The target is a histidine kinase from Brachyspira.

Target sequence: MIDDDFFNNIEEYIKKTDIEFDILFVDSITKDKIALLVNKILIKYKIEKYYEDVIYILMELITNAIKARYLHLISLKVLNEMYPNYSLDEYYSNPDIMKKYSDIFRDDESREKLKNILKNENKFLSDNNNNIDNFYNDVLLLNENTKSKFIIKLFIHITKNNVEFDIVNDSPLIMLGRTRIDSKRLTFKEYYNNDMVESFFLEQLDNTESAGFGLALCDLRLYNIGLEPTKHLEIYNDNNKTHSKLIIPIKGVFSHLIFHNKY

Starting nanobody, numbered sequentially along the chain: QLQLVESGGGLVQPGGSLRLSCEASGFTVSSDAMGWYRQAPGKQRELVAYITRNGRTKYADSVKGRFTISRDNAKNTVYLQMNSLRPEDTAIYYCAKSTISRRGDLSPYWGKGTPVTVSS

Structure prediction before any mutation:
């Protein structure tokens, strides 16, 4: 069923300089909504030449956020068994607990649970009579305290110089996870600078780690359109949430302003 | 129309040798980086060796010194010479190419594989 309210009111959405869009799953209607929203915004600011690259990067970031959401829930469940009387804030403030969080988040058992969750997500999304409460209760084994943290948010912010797409999920990006991402991005930069991009991906074909493989393709697309990935795709922790922020410059409207700022 | 056809697998005694061939059609093997991968039962597929467009080679540590990747541009074929074979080399061996478009789209293509069994 298509949400006619969104599609009929798209022009009201794009009038704003701050847009918030909730993402539960990447089903066909959600993909269509994001595609339309992004297309209309890029046309409005005369940067539609970046459309294919922006959509590719956003879908990869959302996919990563969905995987991180499930690994986060798995990790919290294990931590709750180990530290049953601790609040979430008490977890986040304890470096030893957060080291255990990181170990659980990345271990083989959690990866197997993630595979099972993703299989059941696909079944759920293909069922014409799907019931999200059944998915929450039977597949994720959630309680009422954790259901609200399931939503991934896309914030779109328009400045004079940029269109910013910020994908936020409730999984914290702890120092070990941040370091792993930064290290993989630096490694790819070295391969790219030495004209060895094919070699990088040949080495990754036997390993489909979402953050390492797909992020390198995002960085490649940014390099190919002349944008420095570490400046135009920022991945960071803020308030115990992971932010993946894609920053696209508005060239046609602010080119002389950008020129003055660089000098 | 694009095809990768592996051959040369089979049963061999420990310490023996095999030469795998990957004949390409629909593209030129020197225009892309080419690799050999293997997958043992119950394990993930792993990179064995690759050769770049410029002829640079790289090997997994477990096969370094025993395996040699090469190509013959006239026959449009990539080879994997496997010497001093061990039972742990038992796997299905796959040939693959990786093509990156100007837009950054990854287009890997896999052969169907050729089985290698190292057994006494």
């Amino acid at each position: 069923m298509i949400d006619d309210d969104f599609f009929n009111n798209i022009e009201e959405y794009i009038k704003k300089t701050d847009i918030e869009f909730d993402i539960l799953f990447v089903d066909s209607i959600t993909k269509d909504k994001i595609a339309l929203l992004v297309n209309k915004i890029l046309i409005k600011y005369k940067i539609e030449k970046y459309y294919e690259d922006v959509i590719y990067i956003l879908m990869e970031l959302i996919t990563n956020a969905i995987k991180a959401r499930y690994l986060h829930l798995i990790s919290l469940k294990v931590l709750n068994e180990m530290y049953p009387n601790y609040s979430l804030d008490e977890y986040y403030s304890n470096p030893d607990i957060m080291k255990k969080y990181s170990d659980i988040f990345r271990d083989d058992e959690s990866r197997e649970k993630l595979k099972n969750i993703l299989k059941n997500e696909n079944k759920f999304l293909s069922d014409n009579n799907n019931n999200i409460d059944n998915f929450y209760n039977d597949v994720l084994l959630l309680n009422e305290n954790t259901k609200s943290k399931f939503i991934i948010k896309l914030f779109i912010h328009i400045t004079k110089n940029n269109v910013e797409f910020d994908i936020v999920n409730d999984s914290p990006l702890i120092m070990l996870g941040r370091t792993r991402i930064d290290s993989k991005r630096l490694t790819f930069k070295e391969y790219y600078n030495n004209d060895m991009v094919e070699s990088f991906f040949l080495e990754q074909l036997d390993n489909t780690e979402s953050a390492g493989f797909g992020l390198a393709l995002c960085d490649l697309r940014l390099y190919n359109i002349g944008l420095e990935p570490t400046k135009h795709l920022e991945i960071y922790n803020d308030n115990n949430k992971t932010h993946s922020k894609l920053i696209i410059p508005i060239k046609g409207v602010f080119s002389h302003l950008i020129f003055h700022n660089k000098y | 129309q694009l095809q990768l056809v592996e051959s040369g697998g089979g049963l061999v005694q420990p310490g023996g040798s095999l030469r795998l061939s990957c004949e390409a059609s629909g593209f030129t093997v020197s225009s892309d980086a080419m690799g050999w991968y293997r997958q043992a039962p119950g394990k993930q597929r792993e990179l064995v060796a690759y050769i770049t467009r410029n002829g640079r080679t790289k090997y997994a540590d477990s096969v370094k010194g025993r395996f040699t990747i090469s190509r013959d541009n006239a026959k449009n074929t990539v080879y994997l010479q496997m010497n001093s074979l061990r039972p742990e080399d038992t796997a299905i061996y796959y040939c693959a190419k990786s093509t990156i478009s100007r837009r950054g789209d990854l287009s890997p293509y896999w052969g169907k594989g050729t089985p290698v069994t190292v057994s006494s």

Every structure and binding effect described here comes from computed predictions of the complex rather than from measurement.

## Round 1: R53Y

With R53Y installed, the nanobody is predicted to be a poorer binder than its parent, the best design so far. Arg53 in CDR2 forms salt bridges with the target's Asp195 and Glu198, and the tyrosine variant has no reliable pose. A neutral ring probably cannot stand in for a positive charge beside two acids.

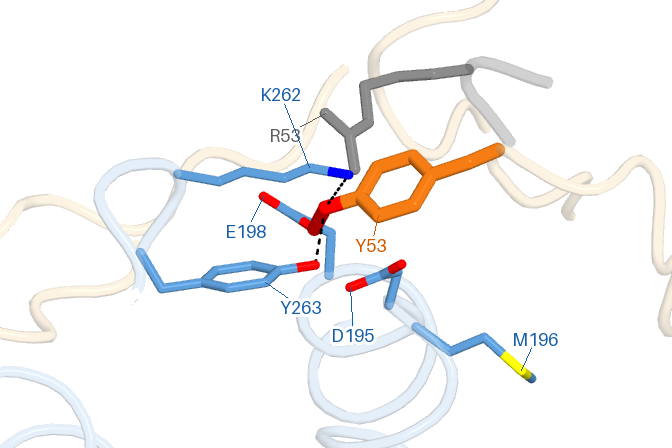
R53Y, with the old side chain in gray, the new one in orange and target residues, including Asp195 and Glu198, in blue. In every panel, a dashed line is a polar contact in that particular model; the text goes by what most predictions agree on, which may be fewer bonds.

## Round 2: A33V/R53S

If A33V/R53S is built in, the target is expected to find the nanobody a looser partner. In the parent, Ala33 of CDR1 rests against target Glu198, one of the acids paired with the binder's Arg53. The variant cannot be placed with confidence. Losing the arginine again is a plausible cause, though valine's extra bulk may contribute.

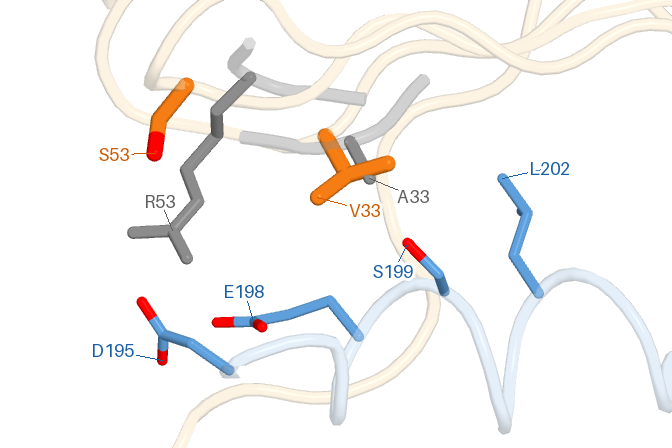
A33V/R53S beside target Asp195, Glu198, Ser199 and Leu202.

## Round 3: P108I

Following P108I, the target is predicted to be bound better than by the parent. Both side chains at this CDR3 position lie against target Leu205. The new contacts appear earlier in the loop, where Ser98 and Ile100 now meet target Glu198 and the serine hydrogen-bonds to its backbone. Isoleucine may preserve the hydrophobic contact while freeing the loop from proline's constraint. This variant becomes the parent.

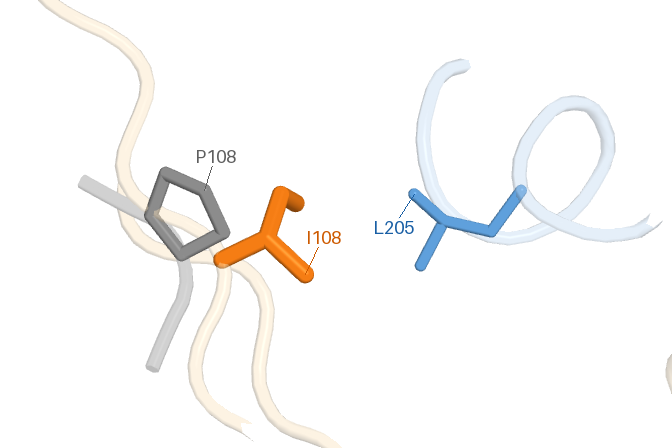
P108I next to target Leu205.

## Round 4: D32N/R103Y

With D32N/R103Y, predicted binding weakens sharply. Asp32 in CDR1 has no consistent partner, while Arg103 in CDR3 contacts target Glu52 and forms a salt bridge with target Asp53, despite lying near the like charge of target Arg221. No dependable pose emerges for the variant. The lost positive charge is a reasonable suspect, but the two replacements cannot be separated.

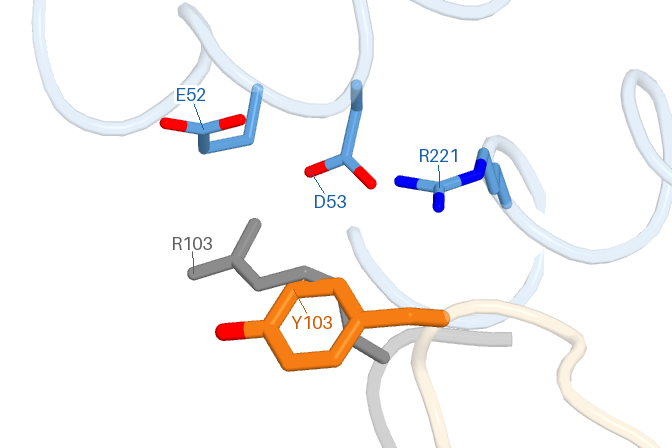
R103Y with target Glu52, Asp53 and Arg221.

## Round 5: Y50R/I100T

Next comes Y50R/I100T, which is modelled to bind far more weakly than the parent. Tyr50 in CDR2 lies against target Ser199, Leu202 and Glu203, hydrogen-bonding to the last. Ile100 in CDR3 nestles among target Val197, Glu198, Phe201 and Leu220.

The variant's pose is too uncertain to read. A smaller, polar threonine seems a poor match for that largely hydrophobic patch, but arginine could also fit badly at position 50.

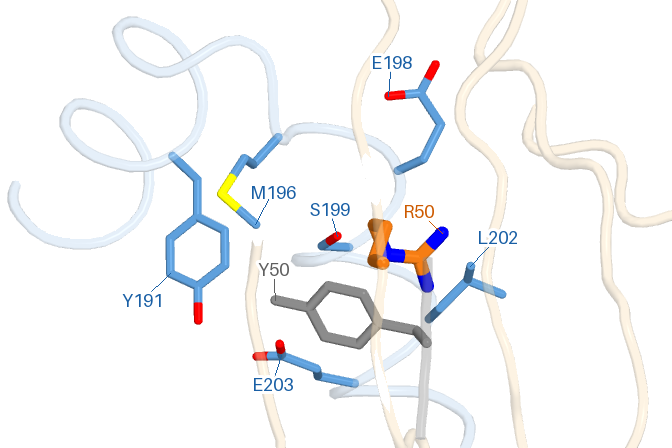
Y50R among target residues including Ser199, Leu202 and Glu203.

## Round 6: T52A

With T52A installed, the nanobody is predicted to prove a superior binder. Thr52 in CDR2 only grazes target Met196 and Ser199, whereas alanine settles against the methionine. The binder's Tyr50 also reaches that methionine, its Ala33 meets target Ser199, and its Asn54 hydrogen-bonds to the backbone of target Asn194. Trimming a branched side chain apparently lets the surfaces draw closer. T52A is carried forward.

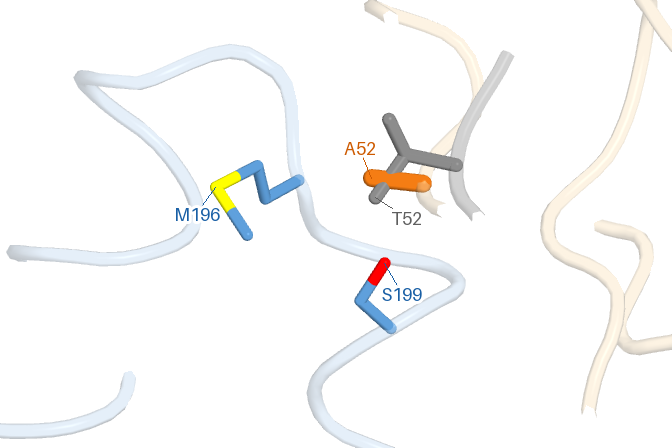
T52A beside target Met196 and Ser199.

## Round 7: G35T/R56P

If G35T/R56P is introduced, the target is expected to find a much looser partner. Gly35 in CDR1 brushes target Leu202, while Arg56 in CDR2 hydrogen-bonds to target Asn194 and leans on target Met196. The variant yields no trustworthy pose. Threonine could crowd the space glycine leaves, and proline could distort CDR2 as well as remove the arginine's contacts. Either or both may be responsible.

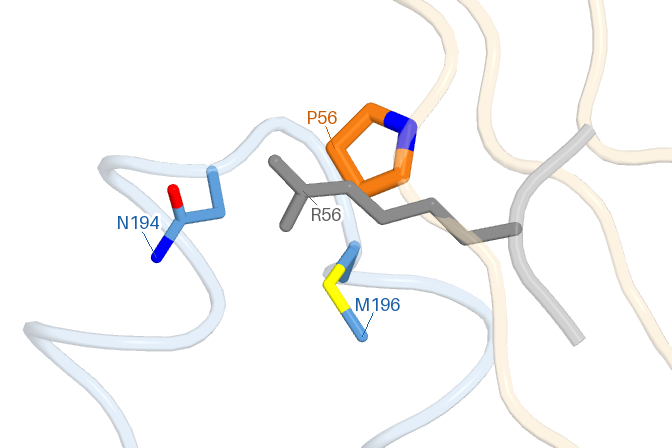
R56P with target Asn194 and Met196.

## Round 8: Y50A/T99S

Following Y50A/T99S, the model has the target bound better than by the parent. The binder's Tyr50 contacts target Met196, Ser199, Leu202 and Glu203. Alanine only skims the last two and gives up the hydrogen bond to the glutamate. At CDR3 position 99, threonine and serine alike hardly reach target Glu198.

Elsewhere, framework Tyr37 trades its packing against target Leu202 for backbone hydrogen bonds with target Gln204 and Leu205. The binder's Arg53 gains one with target Asp195, while its Asn54 loses the one with target Asn194. Removing the ring may let the interface resettle, though neither replacement is tested alone. Both join the parent.

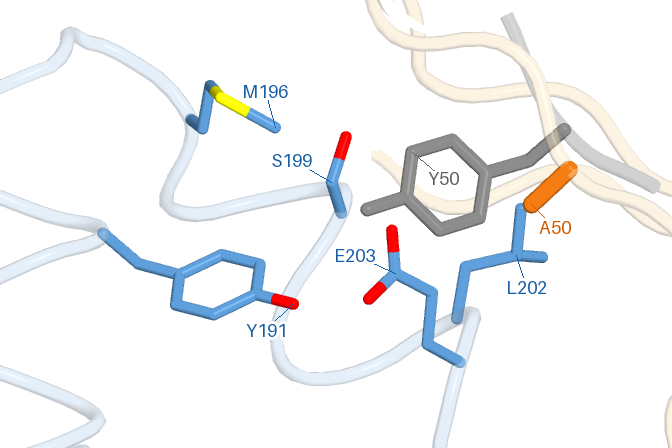
Y50A among target Tyr191, Met196, Ser199, Leu202 and Glu203.

## Round 9: R103K

With R103K, predicted binding holds steady. In this parent, Arg103 of CDR3 hydrogen-bonds to target Arg221 through its own backbone, while lysine makes only a glancing contact there. That bond seems to matter little, at least when the positive charge is kept. The parent retains arginine.

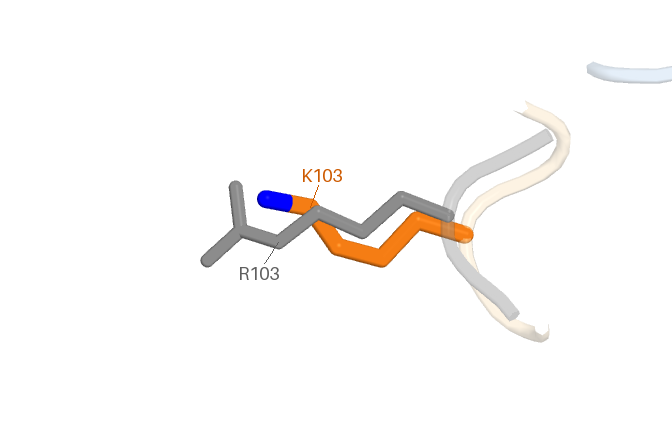
R103K, with no target residue near enough to be drawn.

## Round 10: N54M

The N54M variant is computed to bind far more weakly than the parent. Asn54 in CDR2 lightly touches target Asn194 and Met196, and methionine keeps only the first of these contacts. The binder's Ala52 comes away from target Met196, and its Tyr37 swaps the backbone hydrogen bonds with target Gln204 and Leu205 for packing against Leu202. The asparagine may help shape its loop, since its own faint contacts do not explain so large a drop.

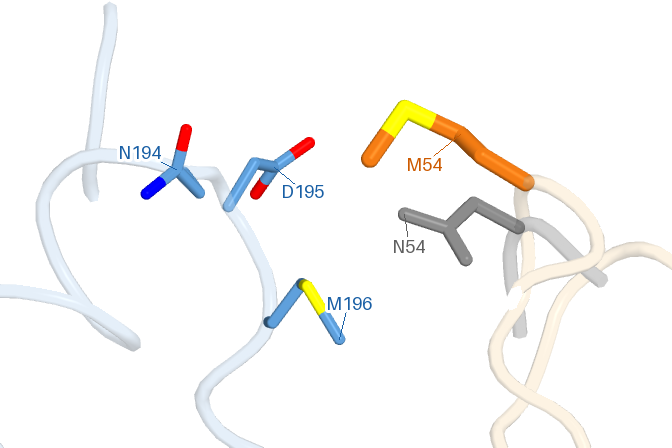
N54M near target Asn194, Asp195 and Met196.

## Round 11: S98A

With S98A installed, the nanobody is predicted to be a roughly equivalent binder. Alanine at this CDR3 position still sits against target Glu198 and Leu202, but lacks the hydroxyl that bonds to the glutamate's backbone. Hydrogen bonds from the binder's Tyr37 and Arg53 to the target backbone at Gln204 and Asp195 also disappear. A compact fit seems to count for more here than these bonds. The parent is unchanged.

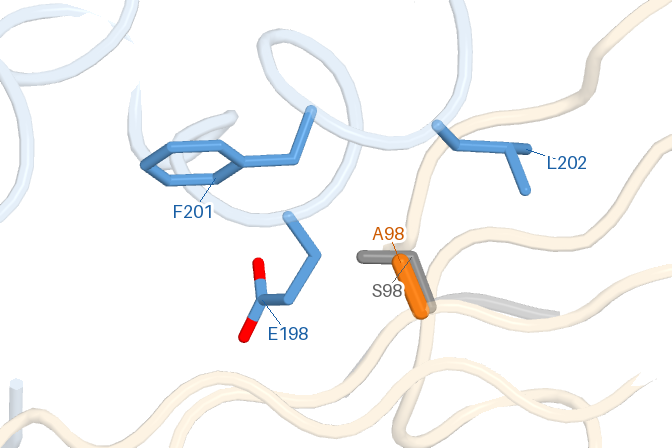
S98A beside target Glu198, Phe201 and Leu202.

## Round 12: A33N

If A33N is engineered in, the target is predicted to find the nanobody a far looser partner. Ala33 in CDR1 fits against target Glu198, Ser199 and Leu202. Asparagine keeps only the glutamate contact and adds a hydrogen bond to it, but the pose shifts. Although the binder's Arg56 and Ile100 gain hydrogen bonds too, its Tyr37 loses those to the target backbone at Leu202, Gln204 and Leu205. The site probably has little room beyond a methyl group.

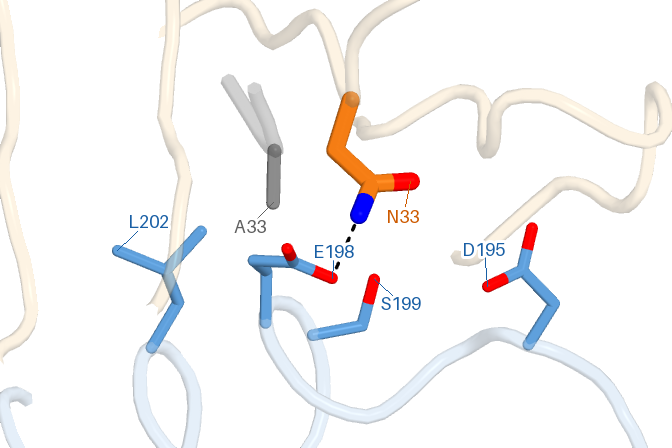
A33N with target Asp195, Glu198, Ser199 and Leu202.

## Round 13: S31K/R56K

Following S31K/R56K, the target is expected to be bound about as well as by the parent. Ser31 in CDR1 makes no lasting contact, and lysine there just reaches target Glu198 without forming a salt bridge. In CDR2, Lys56 rests on target Met196 as arginine does, suggesting that either long side chain serves. The bond between binder Tyr37 and target Gln204 again goes without evident cost. Neither replacement is kept.

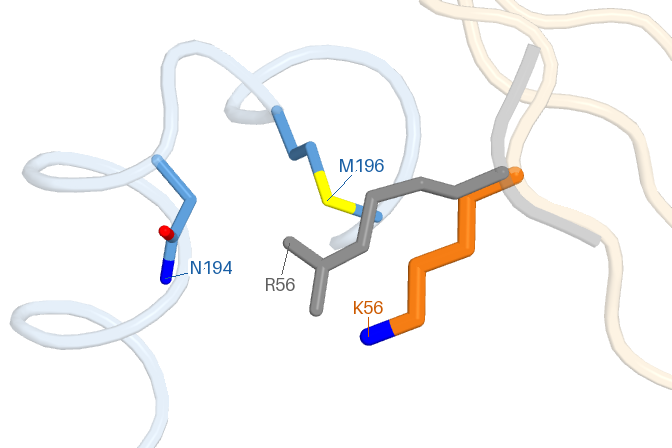
R56K next to target Asn194 and Met196.

## Round 14: A96Y

With A96Y, modelled binding weakens. Ala96 at the base of CDR3 scarcely meets target Leu202. Tyrosine makes fuller contact, but the nanobody shifts. Its Ala52 and Arg56 gain contacts with target Asp195 and Asn194 respectively, while its Ala33 leaves target Ser199 and Leu202 and its Tyr37 loses the bond to target Gln204. The large ring appears to win its contact by displacing neighbours.

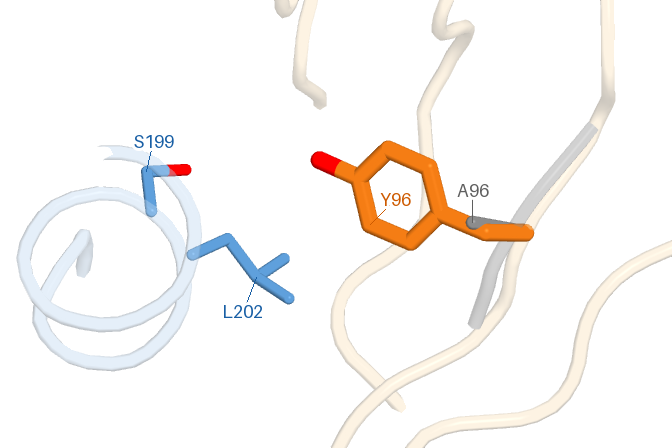
A96Y beside target Ser199 and Leu202, with the old binder laid onto the new pose.

## Round 15: S99G

The S99G variant is predicted to bind about as strongly as the parent. Serine and glycine both sit at the fringe of target Glu198, and no other contacts change. This CDR3 side chain seems to contribute little directly, and the parent keeps serine.

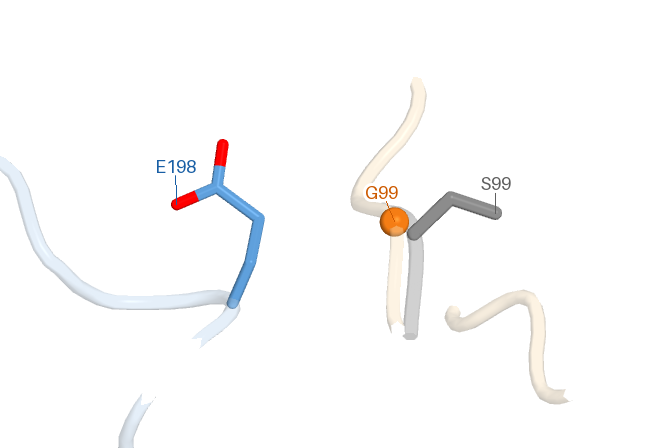
S99G near target Glu198.

## Round 16: N54D

With N54D installed, the nanobody is expected to prove an inferior binder. Aspartate in CDR2 loses asparagine's light contacts with target Asn194 and Met196. As with N54M, binder Ala52 parts from target Met196, and binder Tyr37 from target Gln204. A negative charge may be unwelcome near this acidic stretch, but neutral methionine fares worse still, which points to a role for asparagine itself in positioning the loop.

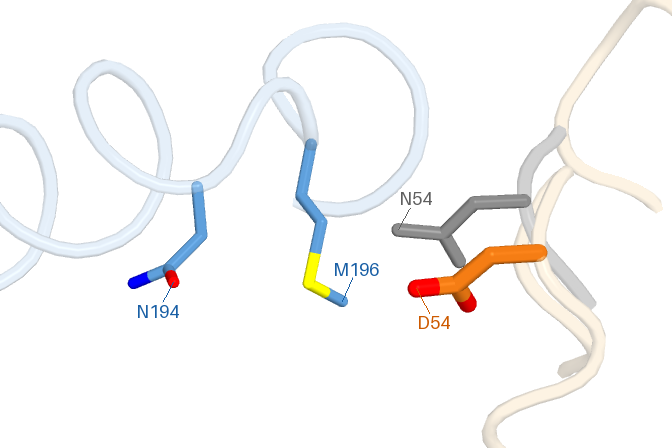
N54D with target Asn194 and Met196.

## What this target wants

The best design is the round 8 variant, carrying Y50A/T52A/T99S/P108I. It is predicted to bind far better than the starting nanobody, with moderate confidence in the modelled interface.

Final sequence: QLQLVESGGGLVQPGGSLRLSCEASGFTVSSDAMGWYRQAPGKQRELVAAIARNGRTKYADSVKGRFTISRDNAKNTVYLQMNSLRPEDTAIYYCAKSSISRRGDLSIYWGKGTPVTVSS

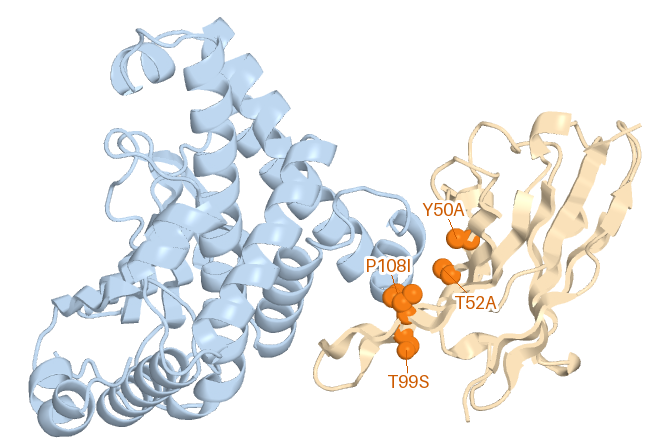
The whole final complex, with the target in pale blue, the binder in pale orange and side chains that differ from the start as orange spheres.

The predictions favor a binder that covers the target's hydrophobic residues with nonpolar side chains. The nanobody's Ile100 meets target Val197, Phe201 and Leu220, its Leu106 meets target Phe201, Phe213 and Leu217, and its Ile108 and Trp110 share target Leu205.

The best model also pairs opposite charges: binder Arg53 with target Asp195 and Glu198, binder Lys58 with target Glu203, and binder Asp105 with target Arg221. Framework Tyr37 hydrogen-bonds to the target's backbone. Of these polar anchors, only Arg53 is varied, and both variants lacking it are predicted to bind worse.

Elsewhere on the binder, the predictions favor small side chains where the surfaces approach: alanine at 33, 52 and 96, serine or alanine at 98, and alanine at 50 as tested alongside Ser99. They prefer asparagine at 54 and accept arginine or lysine at 56 and 103. They argue against removing the charge at 53, putting methionine or aspartate at 54, or adding bulk at 33 or 96, even when the larger residue makes an attractive new contact.